A nanobody against a DUF961 domain-containing protein

Let's begin with a methionine. It sits among valines and isoleucines on a strand of our target, a DUF961 domain-containing protein, and our starting nanobody rests a phenylalanine against it.

Here is the target: MANRIQEIALTEKNLGSKIKAIYKTERDIYVNGAPVRGRVFTASSEKQRDFEIFVPHLRNSQMLNGREEVKLIDPVARINVKRNNIGNSRSIDMVVYAKRLEVVGGNK

And here is the starting binder: QVQLVETGGGLVQPGGSLRLSCTASGFEFHLYFMTWYRQAPGKQRELVAVISSDGSGTNYTDSVRGRFTISRDNTKNMVYLQMNSLKPEDTAVYYCNVADSDSWGQGTQVTVSS

Computed backbone of the complex, before any changes:
Amino acid sequence: MANRIQEIALTEKNLGSKIKAIYKTERDIYVNGAPVRGRVFTASSEKQRDFEIFVPHLRNSQMLNGREEVKLIDPVARINVKRNNIGNSRSIDMVVYAKRLEVVGGNK
Amino acid sequence: QVQLVETGGGLVQPGGSLRLSCTASGFEFHLYFMTWYRQAPGKQRELVAVISSDGSGTNYTDSVRGRFTISRDNTKNMVYLQMNSLKPEDTAVYYCNVADSDSWGQGTQVTVSS
């Protein structure tokens, strides 16, 4: 994404090494003032219970069936831009943004 | 209701130190990342440091790496930011927050002035 988005890289020390995720919803986040549609997943790990992962773009390869163990590709912490132009929309202040998810054990 | 109260700011000389504190309530503090942010006049709010829910994973924006240390005490629902070798460019209002919150505290002003 754009150079204007400030981010902090995340590691296994931050997120844990065994992450399980389940699809939650689709939503837009704003990147350089433009909406990027993606999927939100609820996740947990041995180090952190309950965090949200945003994965940009609605690629079929990024759908999960139920709760699956995943590896996050290029995870970063980012600020979500605060908006009130859709009324009740709520800006998430910091979210884990991942380029994509890979299901662990890929021969299921 | 998420509530965040930042304290510990003040006026310091370049090279000085401050320790900021953040008291958090209204959510299950030990389950979530905590983040320090700052906002200088006329600038966008920016990330400063992140800390994992158990305190074991920290990371920083490049401009503060090696000078600032984030820590937390889950028994007290507190996050800290130890700020050493302060520079005029660190002048800002500092905020803490949790990822799933649109509630902000008033922040604490840090002013680094010669």
């Amino acid at each position: 994404m754009a150079n204007r988005i400030q981010e902090i890289a995340l590691t296994e020390k931050n997120l844990g090494s065994k992450i399980k995720a389940i699809y939650k919803t689709e939503r837009d986040i704003y990147v350089n003032g433009a909406p990027v549609r993606g999927r939100v997943f609820t996740a947990s790990s041995e180090k952190q219970r309950d965090f949200e992962i945003f994965v940009p773009h609605l690629r079929n390869s990024q759908m999960l069936n139920g709760r699956e163990e995943v590896k996050l590709i290029d995870p970063v912490a980012r600020i979500n831009v605060k908006r009130n132009n859709i009324g009740n929309s709520r800006s998430i202040d910091m979210v884990v943004y991942a380029k994509r998810l890979e299901v662990v054990g890929g021969n299921k | 209701q998420v509530q965040l109260v930042e304290t510990g700011g003040g006026l310091v000389q370049p090279g000085g130190s401050l320790r900021l504190s953040c008291t958090a309530s209204g959510f299950e503090f030990h389950l979530y990342f905590m983040t320090w942010y700052r906002q200088a006049p006329g600038k966008q709010r920016e990330l400063v440091a992140v800390i994992s829910s158990d305190g074991s994973g920290t990371n920083y924006t490049d401009s503060v790496r090696g000078r600032f240390t984030i820590s937390r005490d889950n028994t007290k629902n507190m996050v800290y930011l130890q700020m050493n070798s302060l520079k005029p460019e660190d002048t800002a209002v500092y905020y803490c927050n949790v990822a799933d919150s649109d509630s902000w505290g008033q922040g604490t002003q840090v002013t680094v002035s010669s």

Every structure and outcome we discuss is computed, and none has been measured. Numbering runs sequentially along each chain, without an antibody scheme.

That methionine is the target's Met94, and its partner is binder Phe33 in CDR1. The binder's framework lies against target Ile8 and Ile79, while CDR2 hydrogen-bonds to target Ala9, Asn14 and Lys47. Each trial makes substitutions in the running best, which at first is this starting binder.

1. N97Y, A99W and S101W on the binder: predicted binding is far down against the running best. In CDR3, Asn97 has no steady partner, while Ala99 and Ser101 only graze target Met94 and Asp93. The variant cannot be placed reliably, perhaps because three aromatic rings need more room than this strand allows.

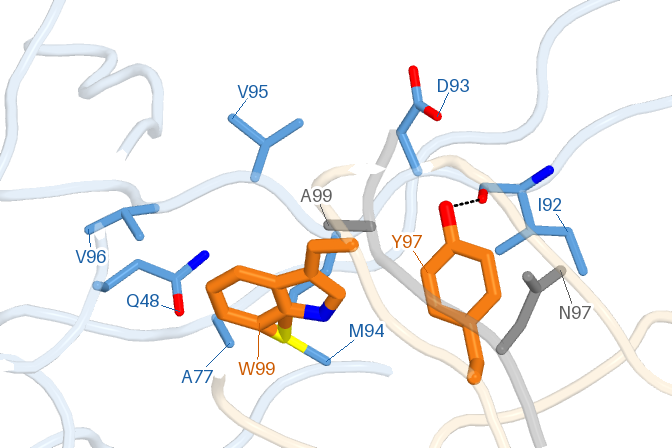
A99W and N97Y near target Asp93, Met94 and Val96, with old side chains gray, new ones orange and target residues blue. The close-ups each come from a single predicted structure, whose polar contacts are dashed; some don't hold up in repeat predictions, and the text doesn't count them.

2. Introducing L31I, S53D and D54G is predicted to lower binding sharply. Beforehand, binder Leu31 rests on target Arg49, Ser53 hydrogen-bonds to the backbone of target Lys47, and Asp54 brushes that lysine. Afterward, no dependable pose emerges. A carboxylate at 53 may be a poor neighbor for backbone oxygen, though we cannot separate the three effects.

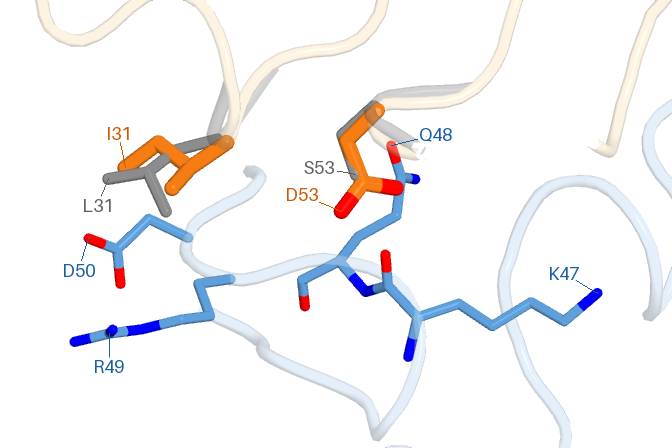
L31I and S53D, overlaid on the earlier pose, beside target Lys47, Gln48 and Arg49.

3. With D54Y, A99R and D100E, modelled binding suffers badly. Binder Asp54 and Ala99 only skim target Lys47 and Met94, and Asp100 has no regular partner, so lost contacts hardly explain why the variant finds no convincing position. Possibly a long, charged arginine fits poorly beside the methionine.

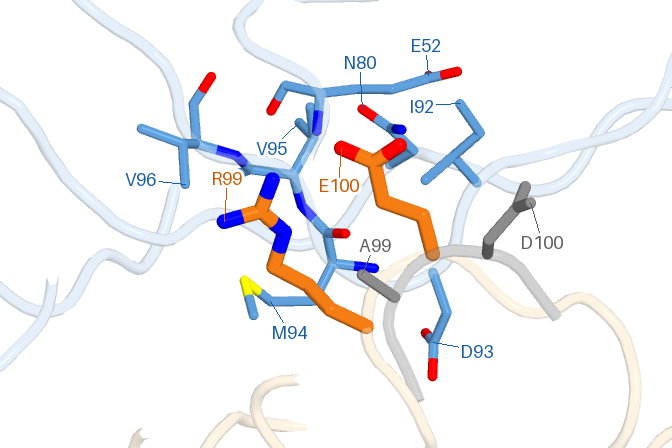
A99R and D100E, overlaid on the earlier pose, near target Glu52, Asp93 and Met94.

4. Applied to the running best, F33S and S56N strongly disfavor predicted binding. Binder Phe33 covers target Gln48, Met94 and Val96, and Ser56 hydrogen-bonds to target Lys47. We get no trustworthy pose, but a serine in place of the ring would plausibly leave that greasy patch uncovered.

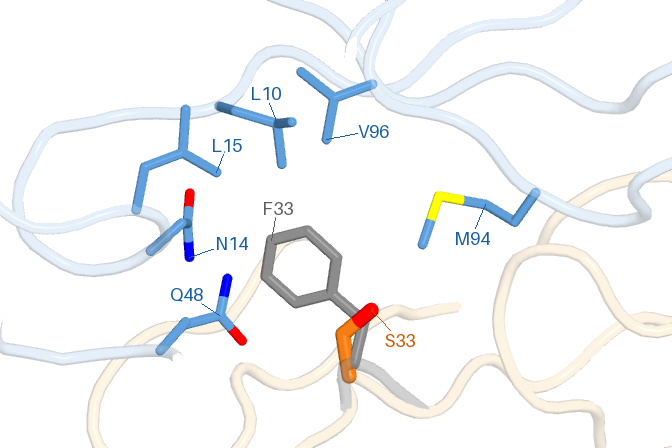
F33S, overlaid on the earlier pose, facing target Gln48, Met94 and Val96.

5. Predicted affinity after F33Q, N97K, V98H and A99V stands far below that of the running best. The three CDR3 positions make little or no contact beforehand, so the clearest loss is the ring against target Met94. Polar glutamine may replace it poorly, although the new contacts are uncertain.

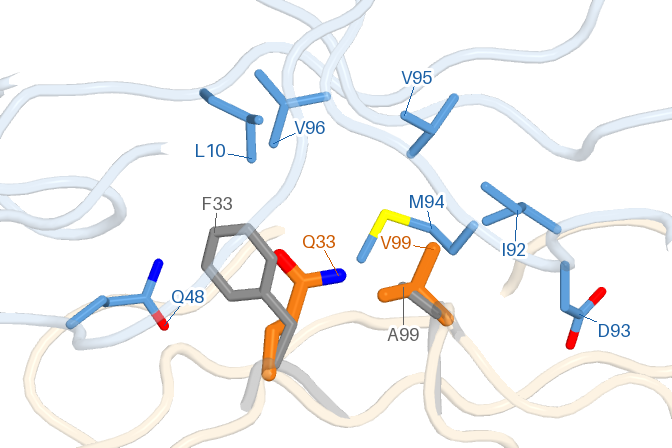
F33Q and A99V, overlaid on the earlier pose, around target Met94 and Val96.

6. Y32F, F33Y, T35G and S52N on the binder: computed binding is steeply down. Binder Tyr32 leans on target Asp50, Thr35 grazes target Met94, and Ser52 meets target Asn14. Tyrosine keeps the ring at 33 but may push a hydroxyl into nonpolar surroundings. Without a reliable pose, that remains a guess.

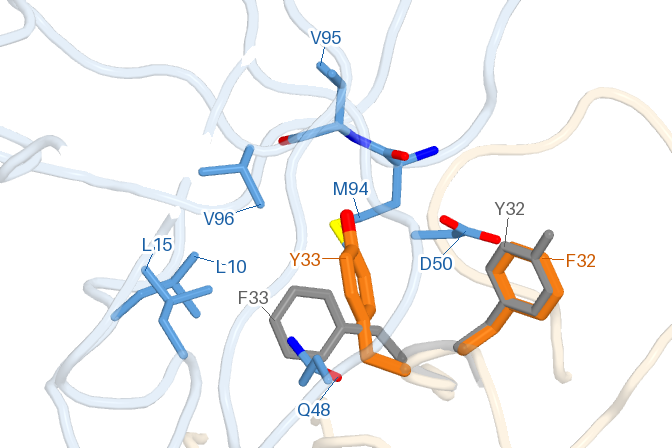
F33Y and Y32F, overlaid on the earlier pose, near target Gln48, Asp50 and Met94.

7. Introducing Y32F, D54S and N59R is expected to lower binding greatly. Binder Tyr32 and Asp54 lie by target Asp50 and Lys47, while Asn59 sits against target Ile8 and hydrogen-bonds to the Ala9 backbone. Arginine may be too long to reproduce that close fit, and the variant has no clear placement.

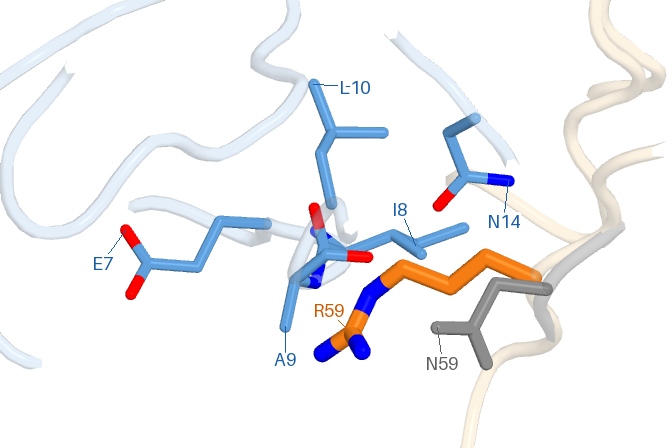
N59R, overlaid on the earlier pose, beside target Ile8 and Ala9.

8. As for F33Q, N97V, A99S and D100V, predicted binding suffers heavily. Again the CDR3 substitutions affect residues with little contact, and again the binder loses the ring that covers target Met94 and Val96. No firm pose results. We can suspect position 33, which leaves its companions hard to judge.

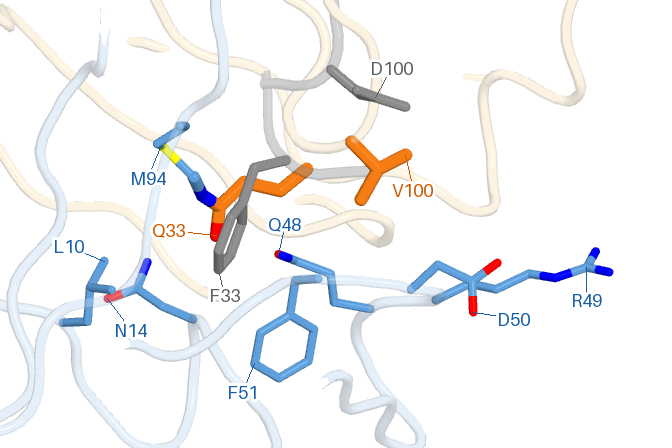
F33Q and D100V, shown with target Gln48, Phe51 and Met94.

9. Applied to the running best, F33I, S52R, S56D and D100N strongly disfavor modelled binding. Isoleucine is hydrophobic but lacks phenylalanine's flat face, and the binder's small serines beside target Asn14 and Lys47 both become charged. Either could explain why the variant has no settled pose. Binder Asp100 has no steady contact to lose.

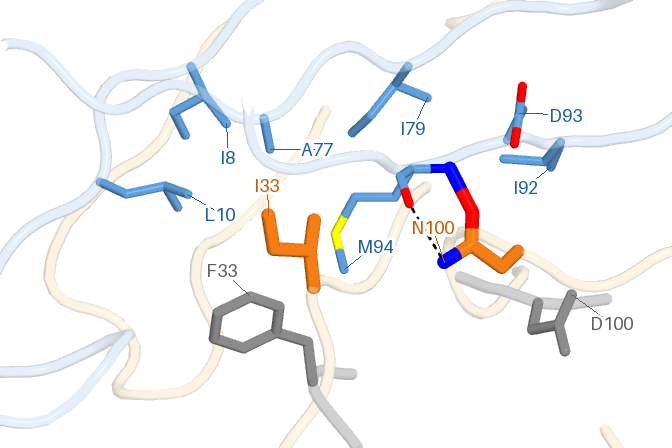
D100N and F33I, shown with target Ile79, Ile92 and Met94.

10. Predicted affinity after S53A and T58S stands above that of the running best. Binder Ala53 gives up the serine's bond to the target Lys47 backbone, but stays against target Gln48 and bonds to it through its own backbone. Where binder Thr58 only grazed target Asn14, Ser58 makes a backbone hydrogen bond. Smaller side chains may let CDR2 settle closer. We carry both forward.

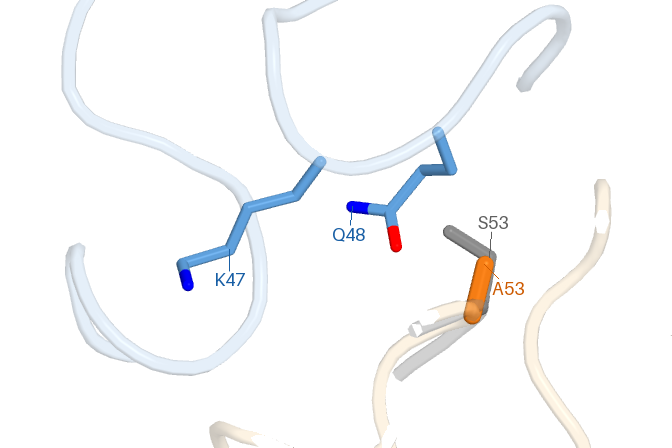
S53A beside target Lys47 and Gln48.

11. S58G, N59L and D102S on the binder: expected binding is far down against the new running best. Leucine cannot supply Asn59's side-chain bond to target Ala9, glycine may loosen the backbone facing target Asn14, and Asp102's hydrogen bond to target Ser91 is put at risk. The pose is too uncertain to tell which matters.

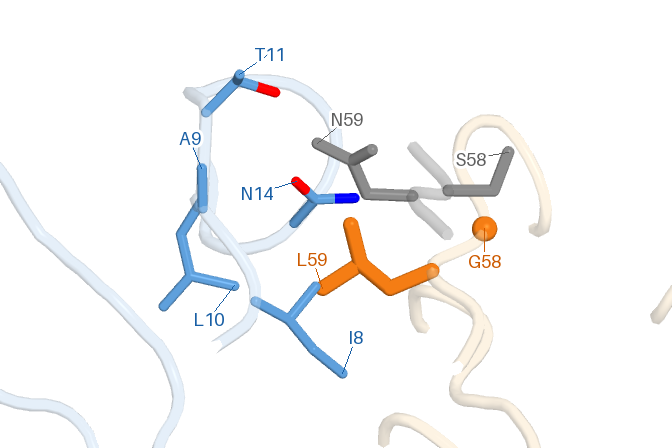
N59L and S58G near target Ile8, Ala9 and Asn14.

12. Introducing G57A and S58T is predicted to lower binding severely. Binder Gly57 skims Lys13 and Asn14 on the target's helix, and Ser58 bonds to that asparagine. Added methyl groups may crowd or reshape this turn, leaving no credible pose. The starting binder accommodates Thr58, so alanine is the likelier suspect, though it is not tested alone.

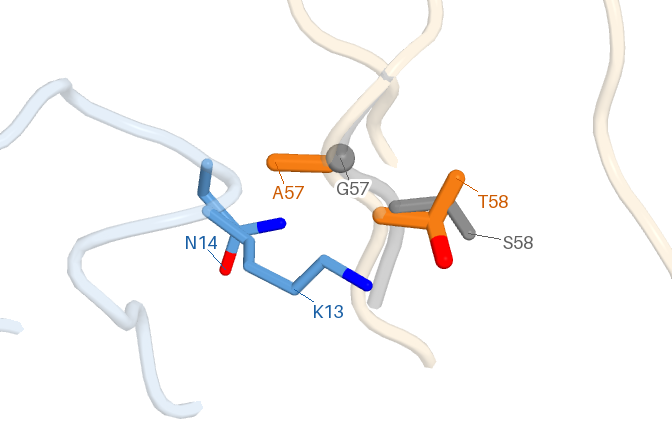
G57A and S58T, overlaid on the earlier pose, beside target Lys13 and Asn14.

13. With F33Y, G57E, S58T and S101Q, computed binding suffers greatly. Binder Phe33 now lies against target Leu15, Gln48 and Met94, and Ser101 just reaches target Ile92. The variant cannot be positioned with confidence. Two earlier suspects return together: a hydroxyl on the ring, and extra bulk facing the target's helix.

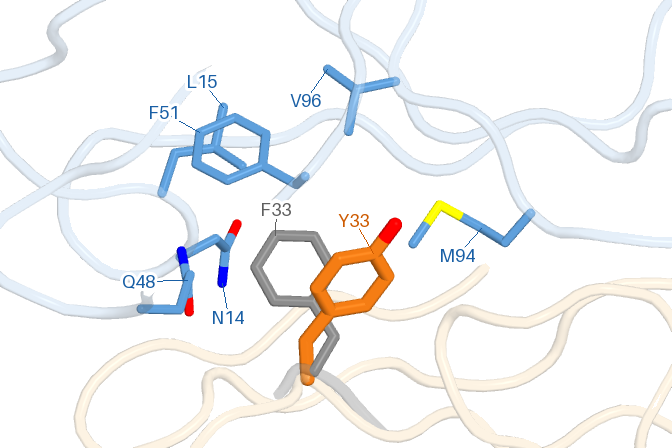
F33Y, overlaid on the earlier pose, among target Leu15, Phe51 and Met94.

14. Applied to the running best, A53L and S58I heavily disfavor predicted binding. Binder Ala53 and Ser58 bond through their backbones to target Gln48 and Asn14, which requires a close approach. No reliable complex emerges, and we can infer that bulky hydrophobic side chains may hold the loop away.

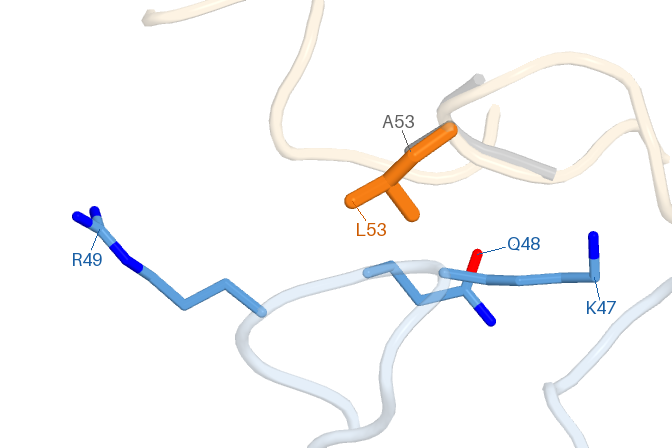
A53L, overlaid on the earlier pose, beside target Lys47, Gln48 and Arg49.

15. Modelled affinity after V50I, D54Q, S56E and N59M stands far below that of the running best. Target Lys47 has a salt bridge with binder Asp54 and a hydrogen bond with Ser56, while binder Val50 and Asn59 touch target Ile8. Glutamine removes the bridging charge, and methionine removes the amide that bonds to target Ala9. Both may contribute, but we have no sound pose to inspect.

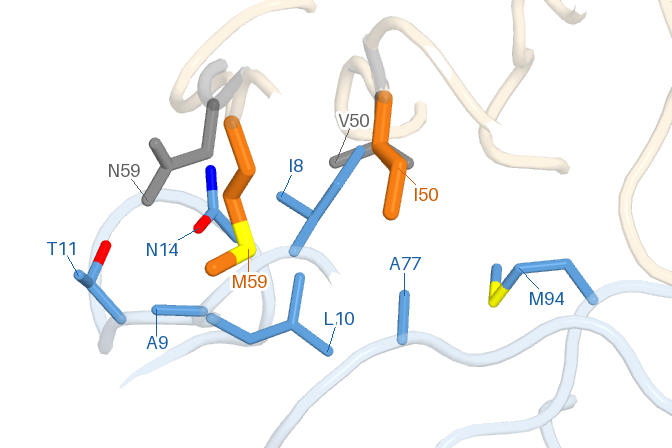
N59M and V50I, overlaid on the earlier pose, near target Ile8, Ala9 and Leu10.

16. Y32K, S52N, A53S and S101A on the binder: predicted binding is far up against the running best. Where Ser52 simply rested on target Asn14, Asn52 hydrogen-bonds to the backbone of target Lys13 and Asn14. Restored Ser53 regains the target Lys47 backbone and keeps the bond to Gln48. Binder Lys32 makes only glancing contact, and Ala101 nothing steady. Elsewhere, binder Tyr37 and Asp100 gain hydrogen bonds to target Met94 and Asp93, Leu31 trades target Arg49 for Gln48, and Asp54 loses its salt bridge. The amide's reach at 52 is an appealing explanation, but S52N also appears in trial 6, so context seems to matter. We keep all four.

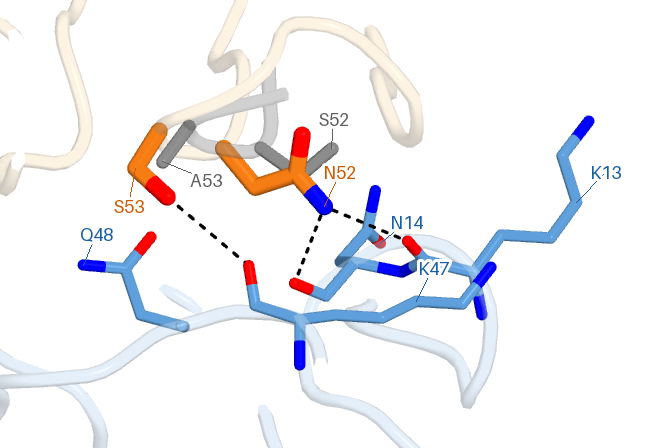
S52N and A53S with target Lys13, Asn14, Lys47 and Gln48.

17. Introducing L31Y, N97V and D102G is predicted to raise binding. Binder Tyr31 keeps the backbone bond to target Gln48 and adds packing and a hydrogen bond with target Arg49, a natural partner for a ring bearing a hydroxyl. Val97 lies against target Ile92 and Asp93, where asparagine had no steady contact, and Gly102 now brushes the same stretch. Binder Phe33, Thr35 and Tyr37 gain packing with target Val96, Met94 and Ile92, although Tyr37 loses its bond to Met94 and Leu47 lets go of target Gln6. N97V also features in trial 8, but here Phe33 is intact. All three go forward and share the credit.

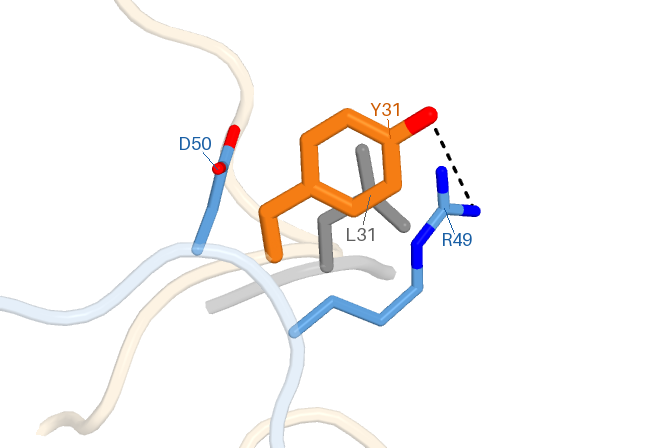
L31Y beside target Arg49 and Asp50.

18. On the matter of N52D, S56T, D100T and A101S, predicted binding suffers badly. Binder Asp52 gains a salt bridge to target Lys47, and Thr56 hydrogen-bonds to the same lysine, but the bonds from 52 to the target's helix backbone disappear. Thr100 removes a like-charge pairing with target Glu52, yet loses the bonds to Glu52 and Met94. Ser101 keeps the backbone bond to target Asp93. Binder Tyr31 also loses its hydrogen bonds, while Glu28 pairs with target Arg49. Apparently the new salt bridges do not repay these losses.

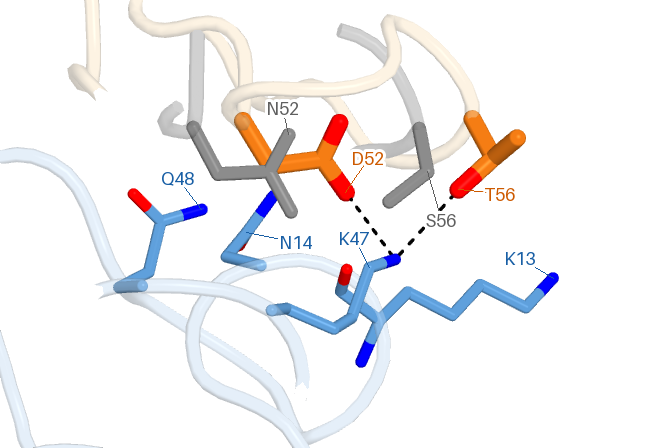
N52D and S56T with target Lys13, Asn14 and Lys47.

19. Applied to the running best, S56G, S58N, N59D and G102V strongly disfavor computed binding. The backbone bond from binder position 58 moves from target Asn14 to Lys13. Asp59 still touches target Ile8 but loses the Ala9 bond, plausibly because aspartate lacks the amide's hydrogen donor. Gly56 remains peripheral, and Val102 gains packing with target Ser91. Binder Val50 shifts from target Leu10 to Ile8, Asn52 stops packing against target Asn14, and Gln44 loses its bond to target Asn32, suggesting a wider adjustment.

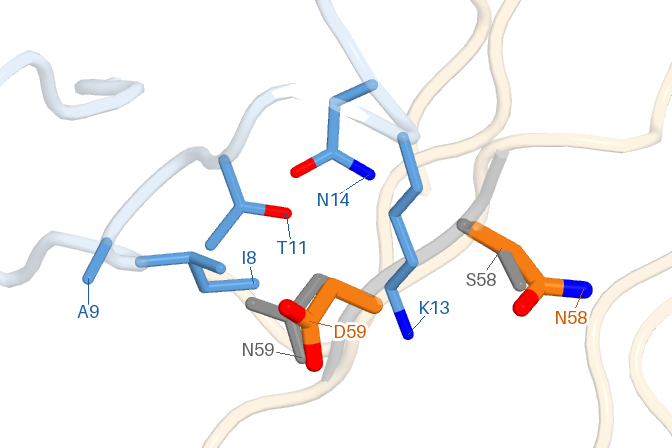
N59D and S58N near target Ile8, Ala9, Lys13 and Asn14.

So our best design comes from trial 17, with a confidently modelled interface and predicted binding far better than at the start. It carries L31Y, Y32K, S52N, T58S, N97V, S101A and D102G, with position 53 back at serine.

Here is its sequence: QVQLVETGGGLVQPGGSLRLSCTASGFEFHYKFMTWYRQAPGKQRELVAVINSDGSGSNYTDSVRGRFTISRDNTKNMVYLQMNSLKPEDTAVYYCVVADAGSWGQGTQVTVSS

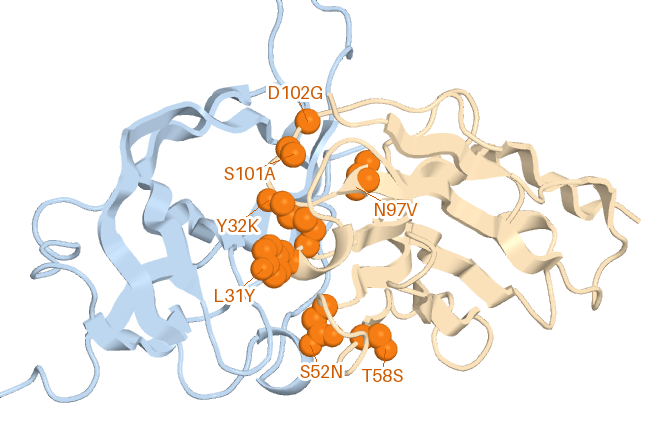
The whole final complex, with the target pale blue, the binder pale orange and side chains that differ from the start as orange spheres.

What does this target want? The predictions favor a hydrophobic center, with binder Phe33 against target Leu15, Phe51, Met94 and Val96, and small Thr35 and Ala99 beside the methionine. Framework Tyr37, Arg45 and Leu47 cover target Ile79. In CDR3, compact Val97 meets target Ile92, while the backbones of Val98, Asp100, Ala101 and Ser103 bond along the target strand from Ile92 to Met94.

Around that center, they favor neutral hydrogen bonders: binder Asn52 for the backbone of target Lys13 and Asn14, Asn59 for that of target Ala9, and Tyr31 for target Arg49. They also favor small residues at binder positions 53, 57 and 58, where the main chain does the bonding.

Because substitutions always come in groups here, advice about any single position is an inference. With that caution, the predictions argue against replacing binder Phe33, crowding CDR2, loading CDR3 with large side chains, or trading the amides at 52 and 59 for charges.